An arginine near the end of the target's chain stood out at this site: a positive charge beside a mostly greasy surface, close enough for an antibody to pair with it. The target was a polymerase nucleotidyl transferase domain-containing protein from Planctomycetota. No experiment was used here; every structure and binding effect was predicted by computation.

Target sequence: MPTLRGMGVLRIGVFGSRARGAGRVDSDVDVLVEFEAHRDLLDLVAVKQHLESVLGLPVDVTTPSGLRDSDRPAILRDLRYAA

Starting antibody, heavy chain (HC) and light chain (LC) variable domains: VH: QVQLVQSGAEVKKPGSSVKVSCKASGGTIEKDGIGWVRQAPGQGLEWVGSVFAFFEVTNYARKFQGRVTITADKSSNIAYMELTSLRFEDTAVYYCARIPVDILDDGRPGVGKGMDVWGQGTTVTVSS VL: QSALTQPPSASGSPGQSVTISCTGTYNYLGDGRSVSWYQQHAGKVPKLMIFEDSKRPSGVPDRFSGSKSGNTASLTVSGLQAEDEADYYCSSGPNAKNGPVFGGGTKLTVL

Modelled complex:
């Protein structure tokens, strides 16, 4: 089975209401994923599906290029990367 | 080797609460999930819930929703399961177990979605 | 009633093969959910034998094998040995919609 690194993930972080401690038990999980070069939407869907099959909740996968400029400061403030 | 050591046996009265601890050694609970499974005397295994500390995610089996709280203290490397409004049928052995999550790991193949390391179990007896 | 149905018991003689079934609906055995199998000797903690439908953790002999087809998962124990006498539980892992579940368990007796 592929790992996150095998799916092209370089870094993963959590943000949004759960990262602030304000999320509901059933809230979606917001993650920011930095992919290696030449990865596409299929790779993003693979990461989403993998995380959902572990966590048991819907997962919203976002990339740095997918962030709106207006949202970027708040998201980056909340963002917590995996060590 | 990761090991999970649970708190000792508890005898509780109906209507009270119990909080079972699960301390990890030889690894950290932040990167993996901790699942909770119970087994009543002579019965099968029953999922209670889980916590995934990095993701700030908890999952509870519907049967326990509203009565269970599962938490993790990353600094002490201890997970907790608290069950309230105890009933006689809550008498069981409560296990914690590691659920491996592949978060930028050390290159080892994960056992993904399986509970690969188990605590010794904590017997909770609900008796009047 | 468990969402995953296992036979309550199974038996075989030493050296034979025994297959334990685990049956559920698409919501429990399909839809991206993976299957695990656990062995539990009397008075002991459960041990993971199979994960992700058919994979063995390090240290589990290859005479234990798992498979999934349609709405049925199977654990096969070949070359049956006395120490295989135990309870066996299937488990369906979570997906975006639902958390994990366990089957009711199968008591395997070695004759």
């Amino acid at each position: 089975m592929p790992t996150l690194r095998g799916m092209g993930v370089l870094r993963i972080g959590v943000f949004g209401s759960r990262a602030r401690g304000a999320g509901r038990v059933d809230s979606d999980v917001d993650v920011l994923v930095e992919f290696e070069a030449h990865r596409d939407l299929l790779d993003l869907v693979a990461v989403k599906q993998h995380l959902e099959s572990v966590l048991g909740l819907p997962v919203d996968v976002t990339t740095p290029s997918g962030l709106r400029d207006s949202d970027r400061p708040a998201i980056l403030r909340d963002l917590r990367y995996a060590a | 080797q990761v090991q999970l050591v649970q708190s000792g046996a508890e005898v509780k009265k109906p209507g009270s609460s119990v909080k079972v601890s699960c301390k990890a050694s030889g690894g950290t609970i932040e990167k993996d999930g901790i699942g909770w499974v119970r087994q009543a005397p002579g019965q099968g295994l029953e999922w209670v819930g889980s916590v995934f500390a990095f993701f700030e995610v908890t999952n509870y089996a519907r049967k326990f929703q509203g009565r269970v709280t599962i938490t993790a203290d990353k600094s002490s490397n201890i997970a907790y399961m608290e069950l309230t409004s105890l009933r006689f049928e809550d008498t069981a052995v409560y296990y914690c177990a590691r659920i491996p999550v592949d978060i930028l790991d050390d290159g080892r193949p994960g056992v993904g979605k399986g509970m690969d390391v188990w605590g010794q179990g904590t017997t909770v007896t609900v008796s009047s | 009633q468990s969402a995953l149905t296992q036979p309550p018991s199974a038996s075989g003689s030493p050296g034979q093969s025994v297959t334990i079934s685990c049956t559920g609906t698409y919501n429990y055995l399909g839809d991206g959910r993976s299957v695990s199998w656990y062995q539990q000797h009397a008075g002991k903690v459960p041990k993971l034998m199979i994960f992700e439908d058919s994979k063995r953790p390090s240290g589990v002999p290859d005479r234990f094998s798992g498979s999934k087809s349609g709405n049925t998962a199977s654990l096969t124990v070949s070359g049956l040995q006395a120490e295989d006498e135990a309870d066996y539980y299937c488990s369906s892992g979570p997906n975006a919609k639902n958390g994990p579940v366990f089957g009711g368990g199968t008591k395997l007796t070695v004759l």

Residues were numbered sequentially along each chain; those without an HC or LC label belonged to the target. The arginine was R80. In the starting model, HC E56 formed a salt bridge with it, while HC F52, F54 and F55 covered nonpolar residues nearby. Each mutant below was compared with the working design, the best one so far.

## HC F52→G / LC E52→Y / LC N95→G

HC F52, in CDR-H2, lay against V54 and L55. LC E52, in CDR-L2, met M1, and LC N95, in CDR-L3, lightly touched E52, S53, G56 and L57. The triple mutant's predicted affinity for the target decreased greatly, so the working design stayed as it was. The model could not place the mutant reliably, leaving its new contacts unknown. Glycine has no side chain to replace the phenylalanine ring, which may have contributed, but the three swaps were not separated.

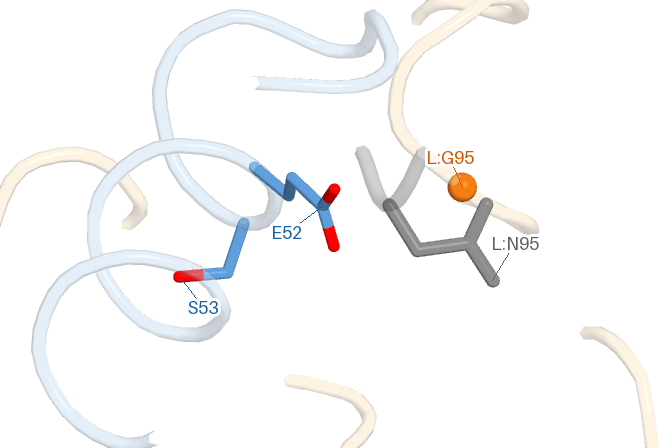
The LC N95→G swap laid onto the earlier design's pose, with the old side chain in gray, the new residue in orange, and target residues E52 and S53 in blue. Throughout, dashed lines are the polar contacts of just the one model drawn; some don't hold up in repeat predictions, and the text doesn't count them.

## HC F55→Y / HC E56→V / LC P94→V

HC F55 sat among V29, V31, L51 and L55. HC E56 paired with R80 and also met R18, to which its own backbone hydrogen-bonded. LC P94 touched V54 and G56. Binding was evaluated computationally for this mutant, and the swaps together hurt it badly; the working design was kept. No trustworthy pose emerged. Valine cannot form a salt bridge with R80, a likely part of the loss, though the other swaps could also have mattered.

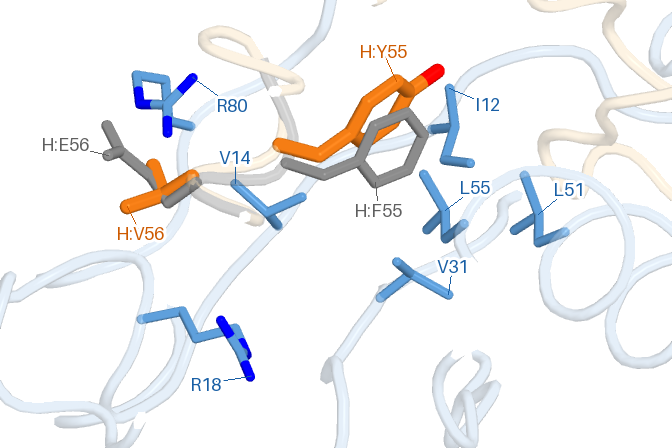
HC F55→Y and HC E56→V laid onto the earlier pose, near target residues V31, L51, L55, R18 and R80.

## HC N59→T

HC N59, in CDR-H2, used its side chain to hydrogen-bond to the backbone of L55. This was the only swap. The computed affinity call was a decline from the working design, which was retained. The mutant's contacts could not be modelled with confidence. Threonine is also polar but has no amide group, so it may have been a poor substitute for asparagine's hydrogen bond.

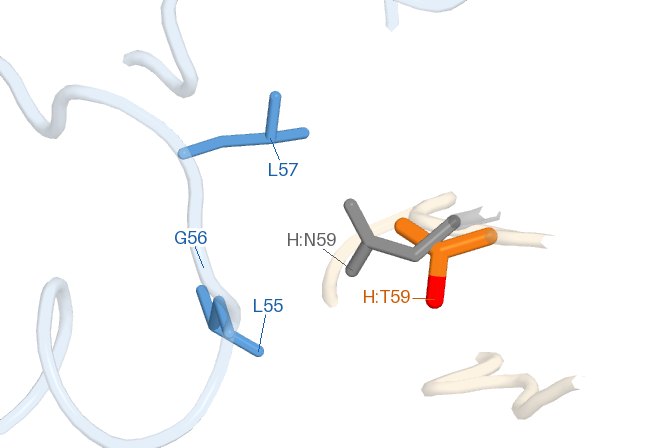
HC N59→T beside target residues L55, G56 and L57.

## HC T58→A / HC I99→T / HC K113→Y

HC T58 only grazed V25, and HC I99, in CDR-H3, had no steady contact. HC K113, also in CDR-H3, hydrogen-bonded to S53 and lay against S53 and V54. The mutant was predicted to bind more strongly than the working design, and it became the new one. HC Y113 now covered M1, S53 and V54, while HC A58 lightly touched R18 and L57; HC E56 lost its packing against R18. The larger aromatic side chain at HC 113 may have suited this surface, but the swaps came as a group.

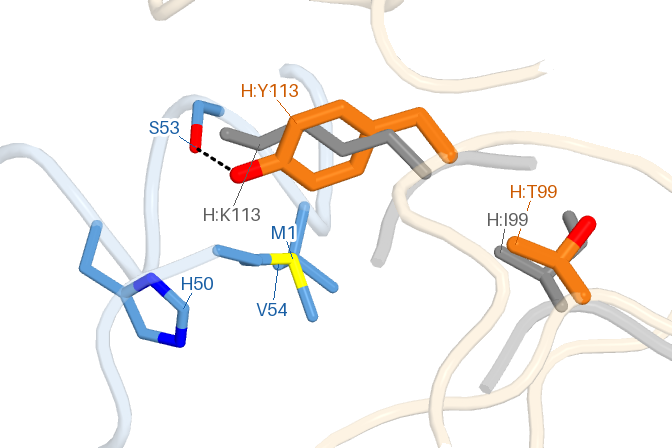
HC K113→Y and HC I99→T, with target residues M1, H50, S53 and V54.

## HC F54→Y / HC L104→V

HC F54 nestled against V14, Y81 and A82, and its own backbone hydrogen-bonded to R80. HC L104, in CDR-H3, covered L4, R5 and R11. The mutant's predicted affinity fell sharply, and the working design carried on unchanged. Its pose was too uncertain to read contacts from. Tyrosine brings a polar hydroxyl and valine is smaller than leucine; either change could have weakened nonpolar packing.

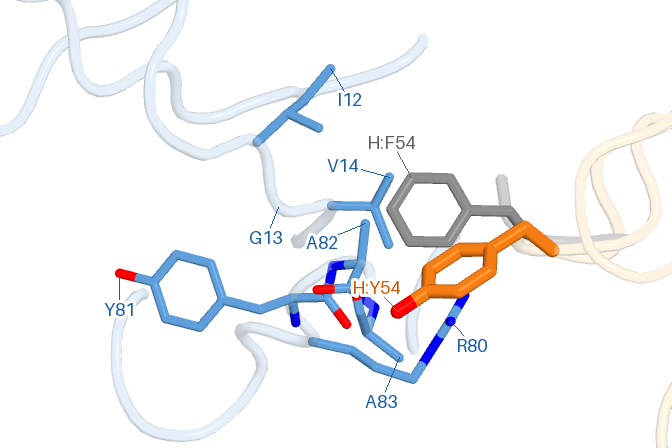
HC F54→Y laid onto the earlier pose, near target residues V14, R80, Y81 and A82.

## HC F52→L / HC V101→G / HC Y113→R

HC F52 still covered V54 and L55, HC V101 met V54, and HC Y113 lay across M1, S53 and V54. Binding was evaluated by prediction, and this combination hurt it severely; the working design remained. The pose shifted. HC L52 merely brushed L55, while HC G101 and HC R113 found no steady partner. HC F54 lost its backbone hydrogen bond to R80. New contacts from HC K31 to A83, and backbone-to-backbone hydrogen bonds from HC L104 to L4 and R5, did not compensate. Reduced nonpolar surface across the three positions was a plausible cause.

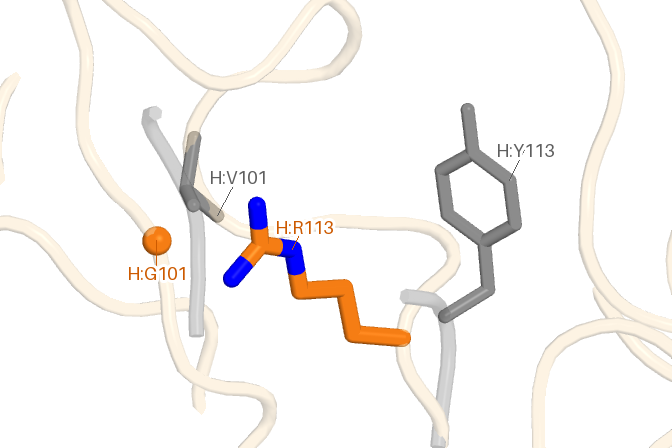
HC Y113→R and HC V101→G, with the old binder laid onto the new pose and no target residue close enough to be drawn.

## HC L104→S / HC Y113→S / LC P94→T

HC L104 covered L4, R5 and R11; HC Y113 covered M1, S53 and V54; LC P94 touched S53. The computed affinity call was a steep decline from the working design, which held its place. The new contacts could not be assigned reliably. Two small, polar serines probably offered too little nonpolar surface, although the contribution of LC P94→T was unclear.

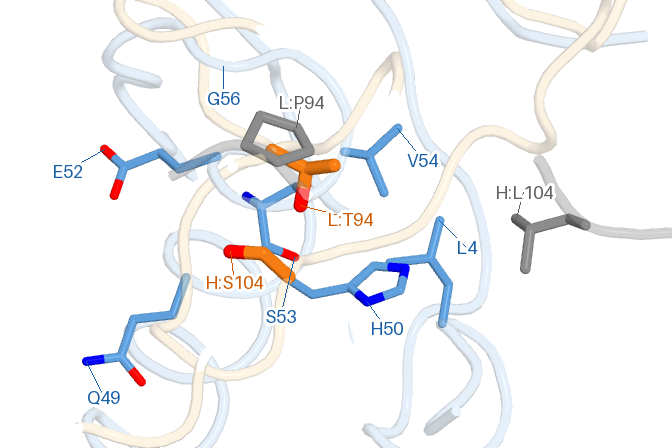
HC L104→S and LC P94→T laid onto the earlier pose, near target residues L4, S53, V54 and G56.

## HC F54→E / HC D102→Q

HC F54 met V14, Y81 and A82, with its backbone hydrogen-bonded to R80. HC D102, in CDR-H3, touched T3 and used its side chain to hydrogen-bond to the backbone of L4. This mutant was predicted to bind more weakly than the working design, so it was not carried forward. HC E54 kept only A82, and HC Q102 just grazed T3 and H50. HC F55 lost V31 and L55, and HC V57 lost R18. A charged glutamate likely fitted the nonpolar surface poorly.

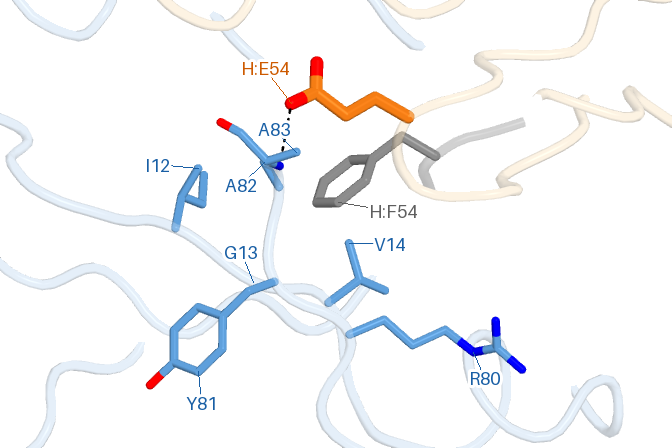
HC F54→E near target residues V14, R80, Y81 and A82.

## HC D102→Y / HC D105→Y

HC D102 made the same contacts with T3 and L4, while HC D105, also in CDR-H3, lay against R5. The double mutant's predicted affinity dropped by a large margin; the working design stood. There was no dependable pose. Both swaps removed a negative charge, which may have mattered most near the positive R5, but their effects could not be separated.

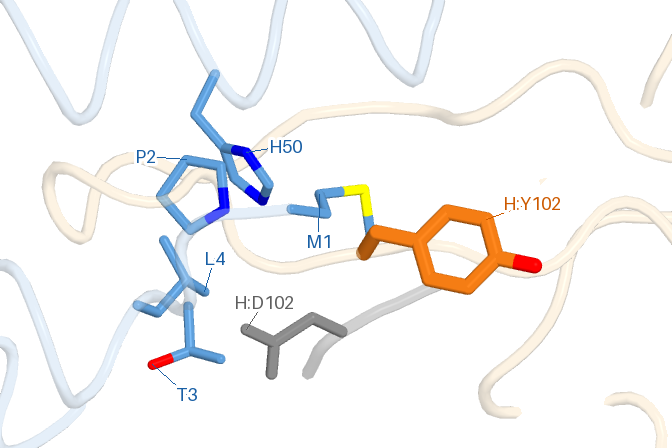
HC D102→Y laid onto the earlier pose, near target residues T3, L4 and H50.

## HC N59→R / HC D105→N / LC E52→P

HC N59 now hydrogen-bonded to the backbones of L55 and G56 and touched L57. HC D105 met R5, and LC E52 packed against M1 and hydrogen-bonded to its backbone. Binding was evaluated in the model, and the three swaps hurt it; the working design was kept. In a shifted pose, HC R59 retained G56 alone, HC N105 only skimmed T3, and LC P52 had no steady contact. Gains by HC F55 at V29, HC E56 at R18 and HC V111 at H50 fell short. Loss of polar and charged contacts was a reasonable explanation.

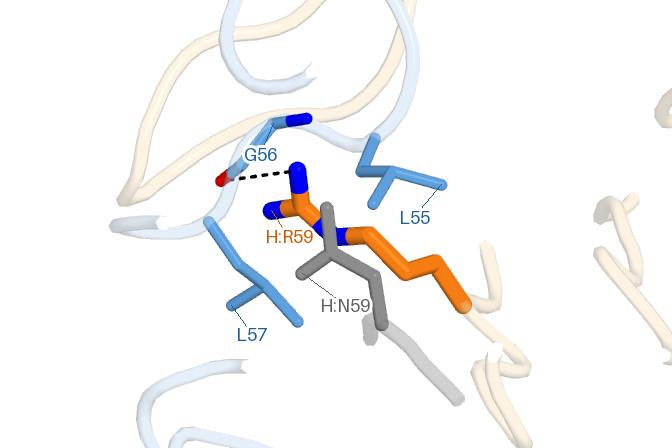
HC N59→R near target residues L55, G56 and L57.

## HC F55→L / HC N59→D

HC F55 packed among V14, V31, L51 and L55, and HC N59 held the backbones of L55 and G56 while touching L57. The computed affinity call was a marked decline from the working design, which did not change. The mutant could not be placed with confidence. Leucine lacks an aromatic ring and aspartate adds a negative charge; either could have contributed.

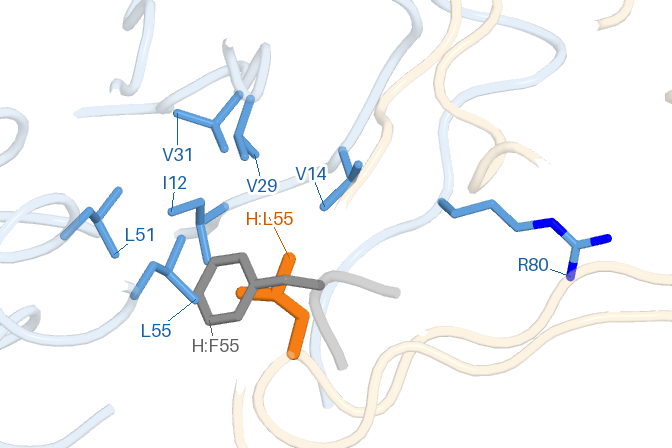
HC F55→L near target residues V14, V29, V31, L51 and L55.

## HC F52→I

HC F52 again covered V54 and L55, and this time it changed alone. The mutant was predicted to bind far more weakly than the working design, which was retained. No reliable contacts could be read. Isoleucine is nonpolar too, so greasiness alone seemed insufficient; the larger aromatic ring was probably what this spot needed.

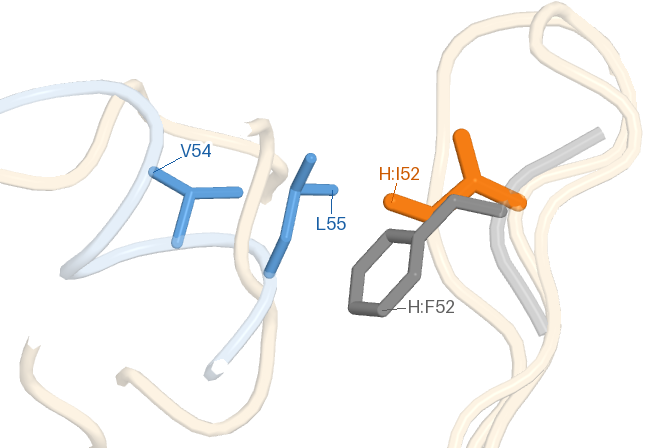
HC F52→I laid onto the earlier pose, beside target residues V54 and L55.

## HC V111→G

HC V111, in CDR-H3, had no steady contact with the target. This single swap increased predicted affinity, and the mutant became the working design. HC G111 lightly touched M1, H50 and V54, but HC Y113 lost its packing on V54 and LC E52 lost its packing on M1. These contacts did not explain the gain.

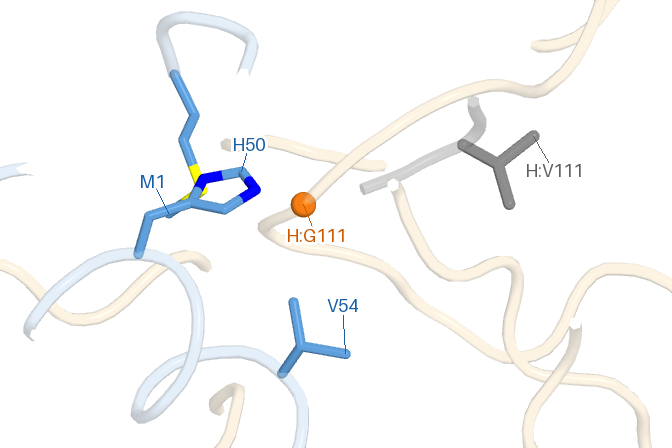
HC V111→G, with the old binder laid onto the new pose, near target residues M1, H50 and V54.

## HC A58→T / HC G111→E

HC A58 grazed V25 and L57, and HC G111 grazed M1, H50 and V54. Binding was evaluated by computation, and the pair of swaps hurt it; the working design remained in place. HC T58 skimmed R18, V25 and L57, while HC E111 skimmed M1 and H50. HC E56 even gained packing and a backbone hydrogen bond at R18, so the contacts did not account for the decline.

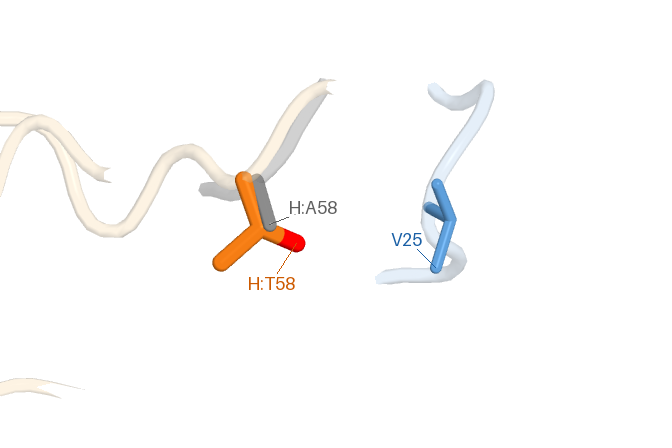
HC A58→T near target residue V25.

## HC R108→Y / LC G99→P

Neither HC R108, in CDR-H3, nor LC G99, in CDR-L3, had a steady contact with the target. The computed affinity call was an improvement over the working design, and this mutant replaced it. HC Y108 settled against T3, HC D102 gained a hydrogen bond to H50, and LC E52 packed on M1 again; HC Y60 lost V25. LC P99 still touched nothing steadily. The aromatic contact at T3 may have helped, but the swaps were not tested apart.

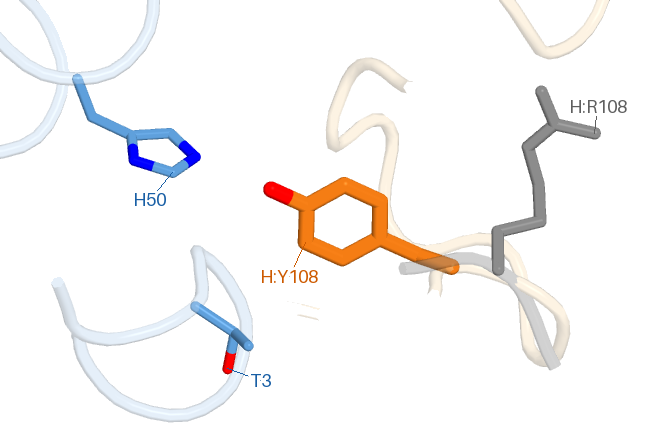
HC R108→Y near target residues T3 and H50.

## The final design

This last mutant was the best overall, and its predicted affinity was far higher than the starting design's.

Final antibody, heavy and light variable domains: VH: QVQLVQSGAEVKKPGSSVKVSCKASGGTIEKDGIGWVRQAPGQGLEWVGSVFAFFEVANYARKFQGRVTITADKSSNIAYMELTSLRFEDTAVYYCARTPVDILDDGYPGGGYGMDVWGQGTTVTVSS VL: QSALTQPPSASGSPGQSVTISCTGTYNYLGDGRSVSWYQQHAGKVPKLMIFEDSKRPSGVPDRFSGSKSGNTASLTVSGLQAEDEADYYCSSGPNAKNPPVFGGGTKLTVL

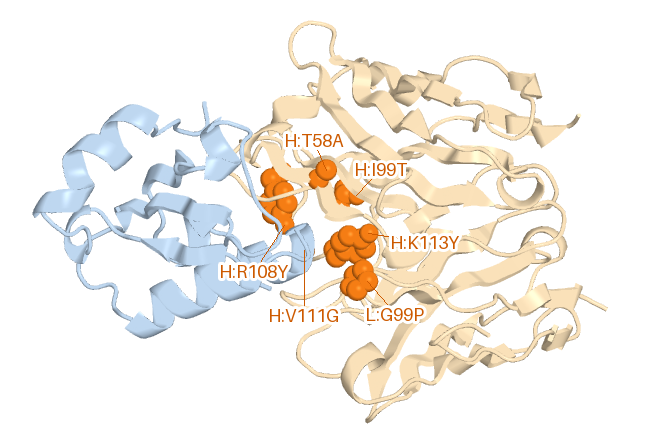
The whole final complex, with the target in pale blue, the binder in pale orange, and side chains that differ from the start as orange spheres.

## What this target wants from a binder

The predictions favored an aromatic, nonpolar core in CDR-H2. HC F52 had the clearest support: isoleucine alone was far worse, and mutants containing glycine or leucine there also fared far worse. Phenylalanine at HC 54 and 55 looked similarly valuable against V14, V31 and L55, though every swap there came with others. HC N59 was best left as asparagine, whose side chain held the backbones of L55 and G56; threonine alone was worse.

Around this core, the predictions favored acids near the target's positive charges: HC E56 at R80 and, less certainly, HC D105 at R5. HC D102 seemed worth keeping for its hydrogen bonds to L4 and H50, though it was never changed alone. HC L104 supplied nonpolar packing in CDR-H3, and tyrosine at HC 113 appeared in a better design while arginine and serine appeared in worse ones. Glycine at HC 111 helped on its own, for reasons the contacts left open. On the light chain, E52 and P94 seemed worth keeping, but neither was tested alone.

The main things to avoid, as the predictions had it, were shrinking the aromatic core, placing charge on the greasy patch, and removing the acids that faced arginines.